Designing a minibinder against a FlgD Ig-like domain-containing protein

The target, a FlgD Ig-like domain-containing protein from Flavihumibacter solisilvae: MATIDGNQLFHKGSGKIGNYILRQRNGKTVVYSRPVSETNWAPTPRQQKNREKFAKANEYSKKVLTDVQLRNFYSGFLKKKHLTIQTVAVRDFRQPPVVEGIEVRYEQNQAIIRVEADDDTKVTGVEVTVINRDGQVITRGQAQYAEYWYWDFNAGELPKIPGGYRVEAIASDMPGNTGTLTTTLDEQ

The starting binder, 64 residues long: MSRIEERKEQVMAMLEKLRGRVSGSDYRRAERLLEEALRNGFSRKNRKALRRELSRLRKKARRQ

Modelled complex:
């Protein structure tokens, strides 16, 4: 160990980059050198986005382990002896739901919009928005689970108009991912 | 029971409700799609193909 007299970390305020740190210990001066981070370590925008996704997936898996309801939910997907709740939760975090279809039927002059949605685990909700030709939202709300993979939204009395309506359906899953489909109803 | 197993049971239940309500050839075609999906791990692609066929048959059964 090399010793050099004359410098103390706190008294010098030597925030100089690459500075040596000197400290008195047991009557001897000990020399340290501070590591300097490489200036080219900064991630590209794409690399930063990927790092954030990975970190968020890991954060979600930790949340799942500490939340009894989430832990119980994911335990139901452990088909293999070596799968863990963390692995299944991370996979679900990365796998958004999909909306596969939007149809309308009329019951008692009410337009019932039926949404088909799928997820590898669970579709937790479906939001439906009905938009006219002018881009105005006519109605928006949560569809009610009907059966199997179908969700129904009562859009009320929707008069048929030239050009029809645009309908947007957004499905959600347990981690909060979304999947979206938009279609035009008068083509049904 | 796994969530995948629950989904398999839902498809089997829907197919069974179609028995006698669609032609025998339509029923057997849907059975073959289900069997293929089960062999292929009930993938997202296989589930979509199966849902499309079951939806078609349910609509057909309503018109009869």

The site on the target includes an acidic patch (E100, E116, D118 and D120), two aromatic loop residues (Y148 and W149) beside E147, and an edge around F77, K79 and T121. The binder meets it mainly with helices 1 and 3. All structures and binding effects described here are computed predictions, not measurements. Each design is made from the current lead, initially the starting binder, and compared with it.

1. The first edits are Q10S and R51K. Q10, in helix 1, rests against target Y148, while R51, in helix 3, forms salt bridges with target E100, E116 and D118 and touches W149. The design ranks worse. S10 still meets Y148 and K51 keeps the bridges, but its packing against E116 and D118 is gone, and binder K48 loses E100. Lysine may fill this acidic patch less well than arginine's broad, flat tip.

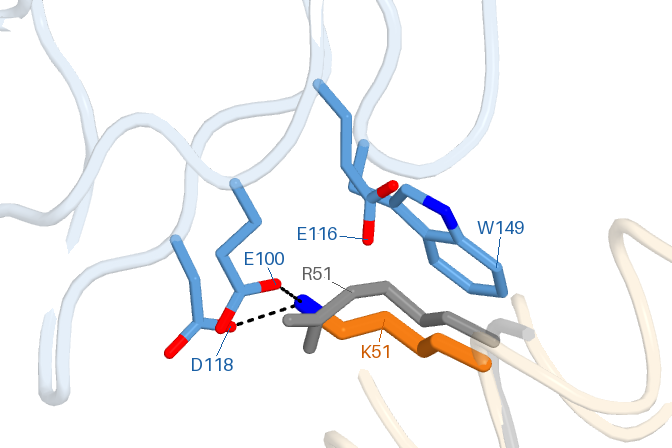
R51K beside target E100, E116, D118 and W149, with the old side chain gray, the new one orange and target residues blue. In every panel, a dashed line is a polar contact in that particular model; the text counts only contacts that most of the models share.

2. Q10N and R51M revisit the same positions, which face target Y148 and the acidic patch. Predicted binding falls sharply. The binder cannot be placed reliably, so its new contacts are unknown. Methionine cannot form salt bridges, making R51M the likelier cause.

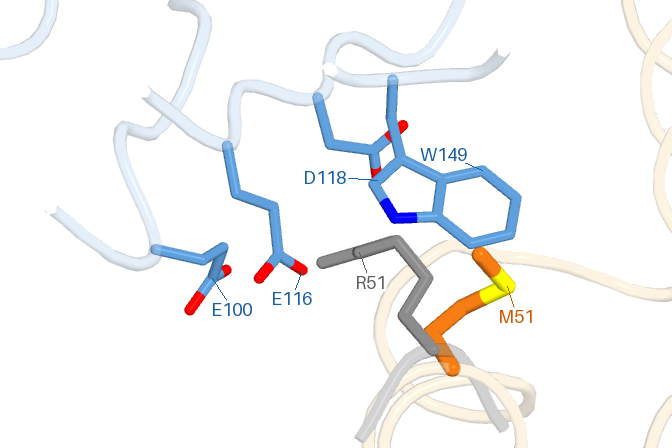
R51M laid onto the earlier pose, near target E100, E116, D118 and W149.

3. R51M now comes with R52A, replacing two arginines that both pair with target E100 and E116. This ranks far worse, again with no dependable pose. Removing both positive charges probably leaves those acids short of partners.

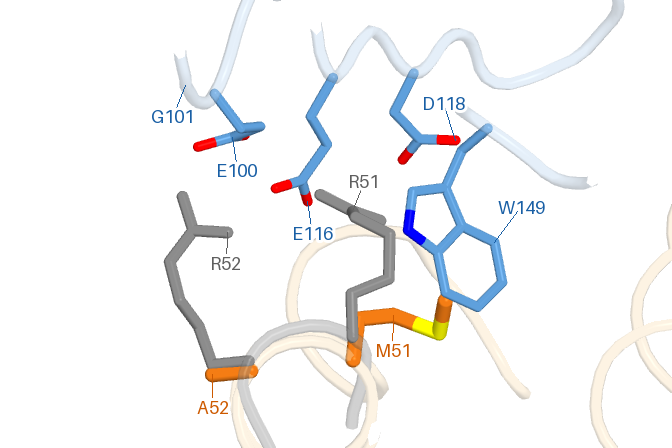
R51M and R52A overlaid on the earlier pose, with target E100, E116, D118 and W149.

4. S2T changes a loop residue that grazes target G76 and K79. R58F replaces a helix 3 arginine that bridges to target E147 but lies near the target's positive R114. The pair ranks better and becomes the current lead. T2 brushes G76 and F58 finds no lasting partner, while binder K17 and the G41 backbone gain hydrogen bonds to target Y148 and K79, respectively. Relief of repulsion from R114 may contribute, though neither edit is tested alone.

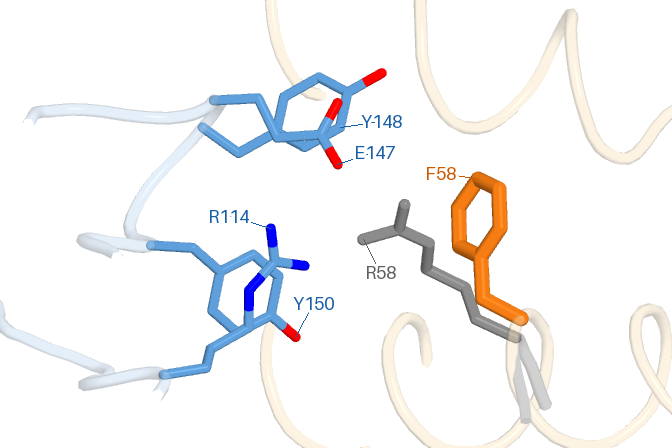
R58F with target R114, E147, Y148 and Y150.

5. Next come R7N, R44K and L54D. In helix 1, R7 hydrogen-bonds to the backbone of target D119 and D120. In helix 3, R44 engages target P96 and D120, and L54 lies against target W149. The set is predicted to diminish binding greatly and yields no trustworthy pose. Asparagine may be too short to reach the backbone, and aspartate is a poor match for a tryptophan ring, but the effects cannot be separated.

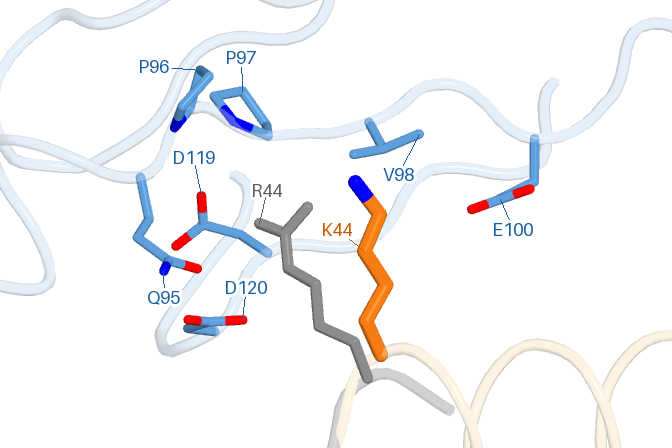
R44K placed on the earlier pose, near target Q95, P96 and D120.

6. T2V and L54I alter the light touch on target G76 and the packing against target W149. The result ranks worse. V2 reaches target F77 and I54 still meets W149, but binder R3 loses its hydrogen bond to the backbone of target T121. That loss may matter, as may isoleucine's weaker preference for helices.

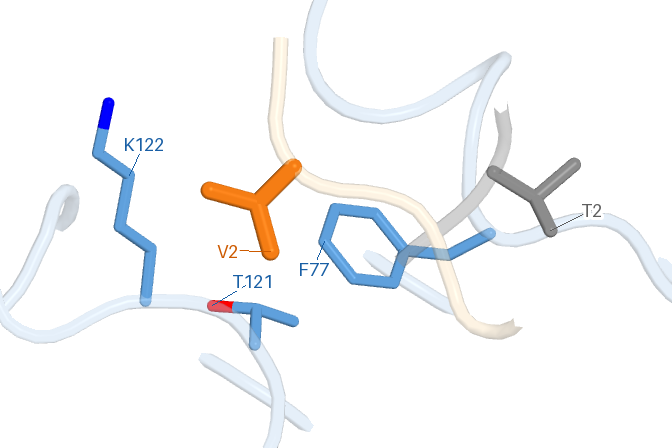
T2V near target F77, T121 and K122, with the old binder laid onto the new pose.

7. This design combines Q10L, K17R and S55R. Q10 and K17 contact target Y148 from helix 1, while S55 in helix 3 just reaches target Y150. Together they are predicted to boost binding, and all are carried forward. L10 spans Y148 and W149, R17 keeps the Y148 hydrogen bond and adds a salt bridge to target E147, and R55 pairs with target E116. These gains plausibly outweigh the loss of binder G41's bond to K79.

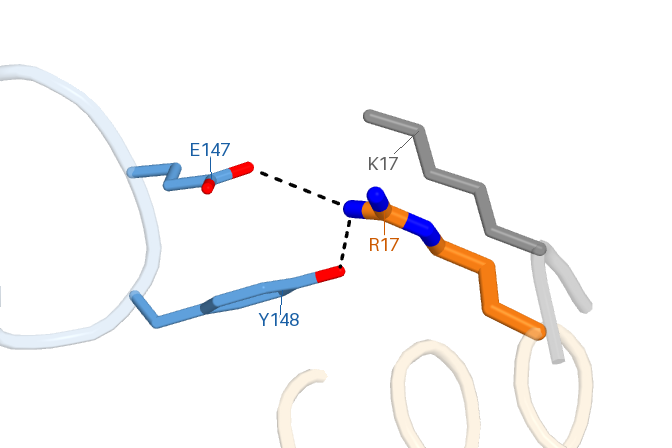
K17R beside target E147 and Y148.

8. R3E and L10S both fall in helix 1. R3 lies against target F77 and bonds to the T121 backbone, while L10 covers target Y148 and W149. The design ranks better and takes over as the current lead. The pose shifts: E3 sits against target F77 and K122, S10 hydrogen-bonds to the Y148 backbone, and binder R7 now packs against and bonds to Y148. Some contacts go, including binder M14's with W149. A negative charge near K122 and the new bonds around Y148 may both help.

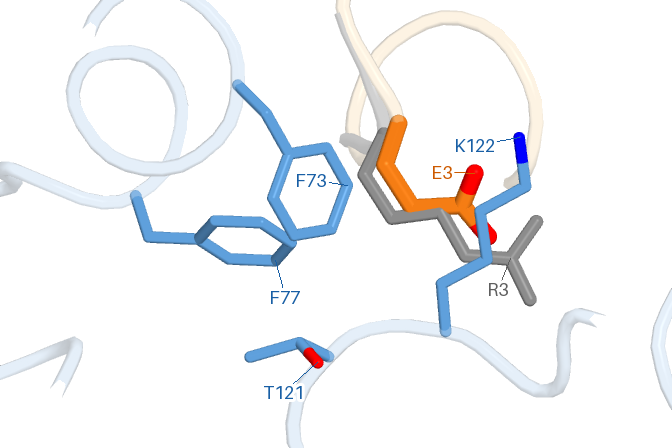
R3E with target F73, F77, T121 and K122, the old binder overlaid on the new pose.

9. T2S and R55S restore two starting serines, replacing residues that rest on target G76 and bridge to target E116. This ranks far worse. S2 moves against target K79, S55 only skims E116 and Y150, and binder R7 and S10 lose their hydrogen bonds to Y148. The missing salt bridge is a likely contributor.

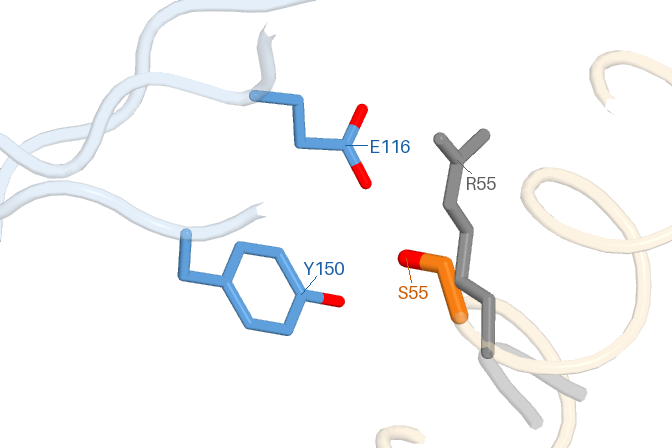
R55S beside target E116 and Y150.

10. The edits are M14Q, F42Y and R47I. M14 in helix 1 touches target E147 and Y148, loop residue F42 also meets Y148, and R47 in helix 3 pairs with target D118 and D120. Expected binding drops steeply, and no reliable pose emerges. Isoleucine cannot replace those salt bridges, and more polar neighbors may suit Y148 less well.

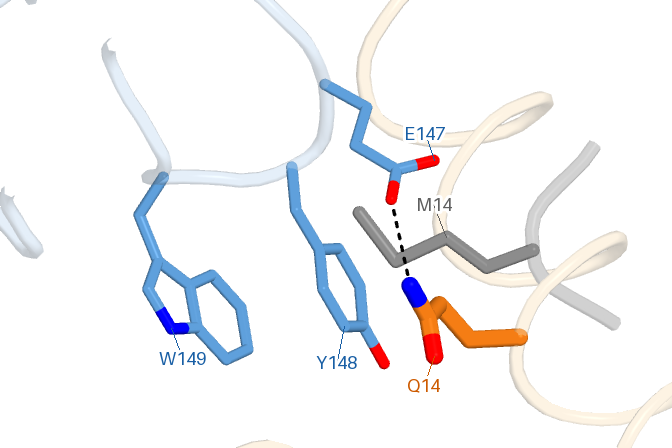
M14Q near target E147, Y148 and W149.

11. E3Q neutralizes the residue against target F77 and K122, while R51K shortens the one spanning target E100, E116 and D118. The combination ranks far worse. Q3 contacts target F73 and F77 but leaves K122, K51 misses D118, and binder R7 and F42 come away from Y148. As in design 1, lysine seems an incomplete substitute, though the lost charge at position 3 could also count.

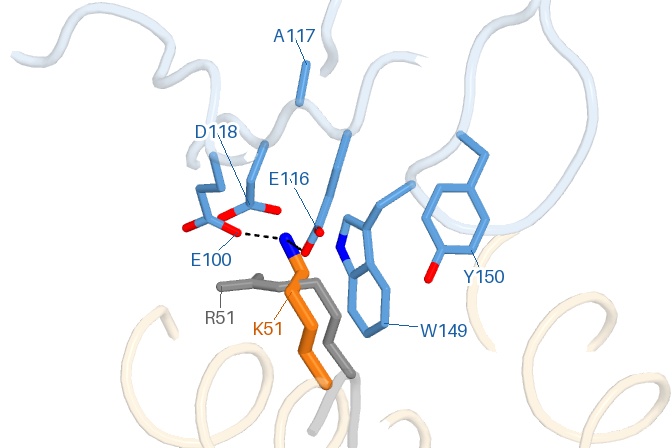
R51K among target E100, E116, D118 and W149.

12. L38D, G41Q and R47Y arrive together. L38 in helix 2 has no regular target contact, loop residue G41 grazes target K79, and R47 bridges target D118 and D120. A large loss of binding is predicted, with the pose left uncertain. Losing R47's charge, as in design 10, is a plausible cause, although D38 might also destabilize its helix.

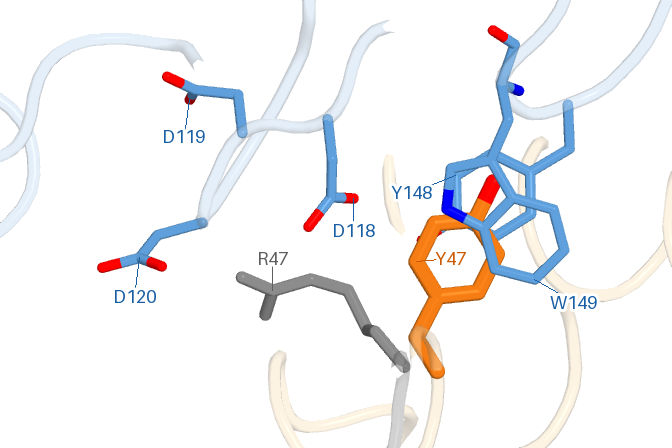
R47Y laid onto the earlier pose, near target D118, D120, Y148 and W149.

13. G41Q, at the fringe of target K79, is now paired with R39L, at a helix 2 position with no stable target partner. The ranking is about the same, so the current lead stays. Q41 settles against K79 and L39 remains unengaged. G41Q thus looks tolerable, pointing to the other edits in design 12.

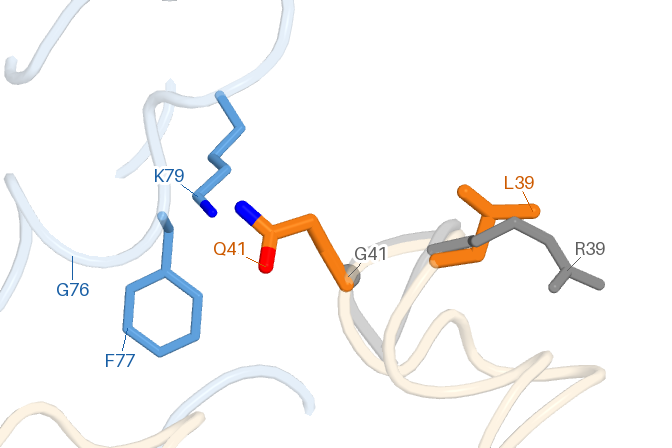
G41Q and R39L with target G76, F77 and K79.

14. E3R reverses the charge beside target K122, and R17Q replaces the partner of target E147. They are predicted to diminish binding substantially. The pose shifts, with R3 bonding to the target's T121 backbone and Q17 to Y148, while binder R7 and S10 lose their Y148 hydrogen bonds. Undoing design 8's arrangement and losing the E147 bridge may each carry a cost.

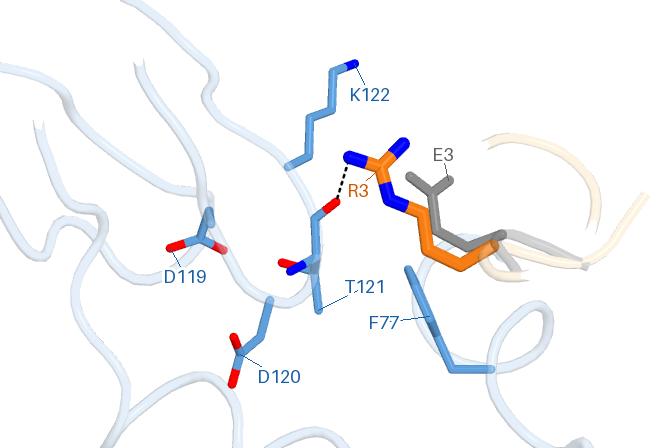
E3R near target F77, T121 and K122, with the old binder laid onto the new pose.

15. V11F enlarges a helix 1 residue that lightly touches target Y148, and R39H changes one outside the interface. The design ranks far worse. H39 makes no steady contact, while F11 packs against target W149. Binder R17 gains a hydrogen bond to Y148, but R7 and S10 lose theirs, suggesting that the bulky ring disturbs how helix 1 sits.

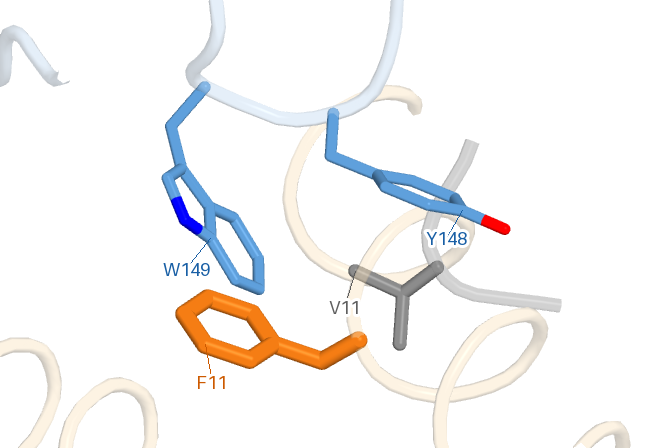
V11F beside target Y148 and W149.

The best overall is design 8, which carries S2T, R3E, Q10S, K17R, S55R and R58F. It ranks far better than the starting binder, and its interface is predicted with confidence.

Its sequence: MTEIEERKESVMAMLERLRGRVSGSDYRRAERLLEEALRNGFSRKNRKALRRELRRLFKKARRQ

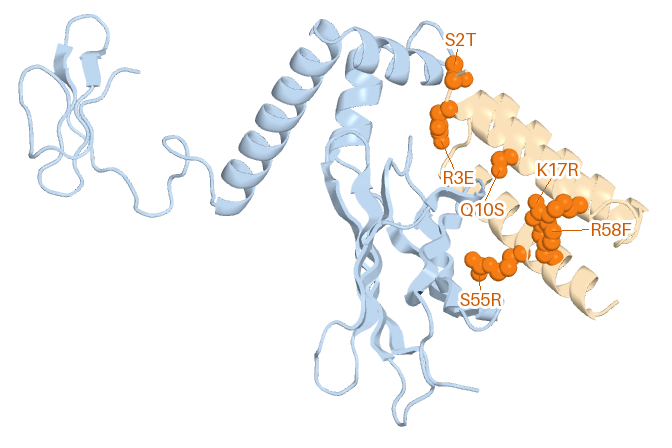
The final complex, with the target pale blue, the binder pale orange and side chains that differ from the start as orange spheres.

The predictions favor a row of arginines on binder helix 3 facing the target's acids: R44 to D120, R47 to D118 and D120, R51 to E100, E116 and D118, and R55 to E116. Beside them, binder L50 and L54 give target W149 a hydrophobic surface.

On helix 1, they favor R7 and a small, polar S10 hydrogen-bonding to target Y148, with M14 and the loop's F42 packed around it. Binder R17 pairs with target E147, an acidic E3 lies by target K122, and T2 and I4 rest on target G76 and F77.

The changes to avoid appear to be uncharged residues at binder positions 47, 51 and 55, lysine at 51, bulk at 11, and edits that pull R7 away from target Y148. Because every design combines edits, these single-position preferences remain inferences.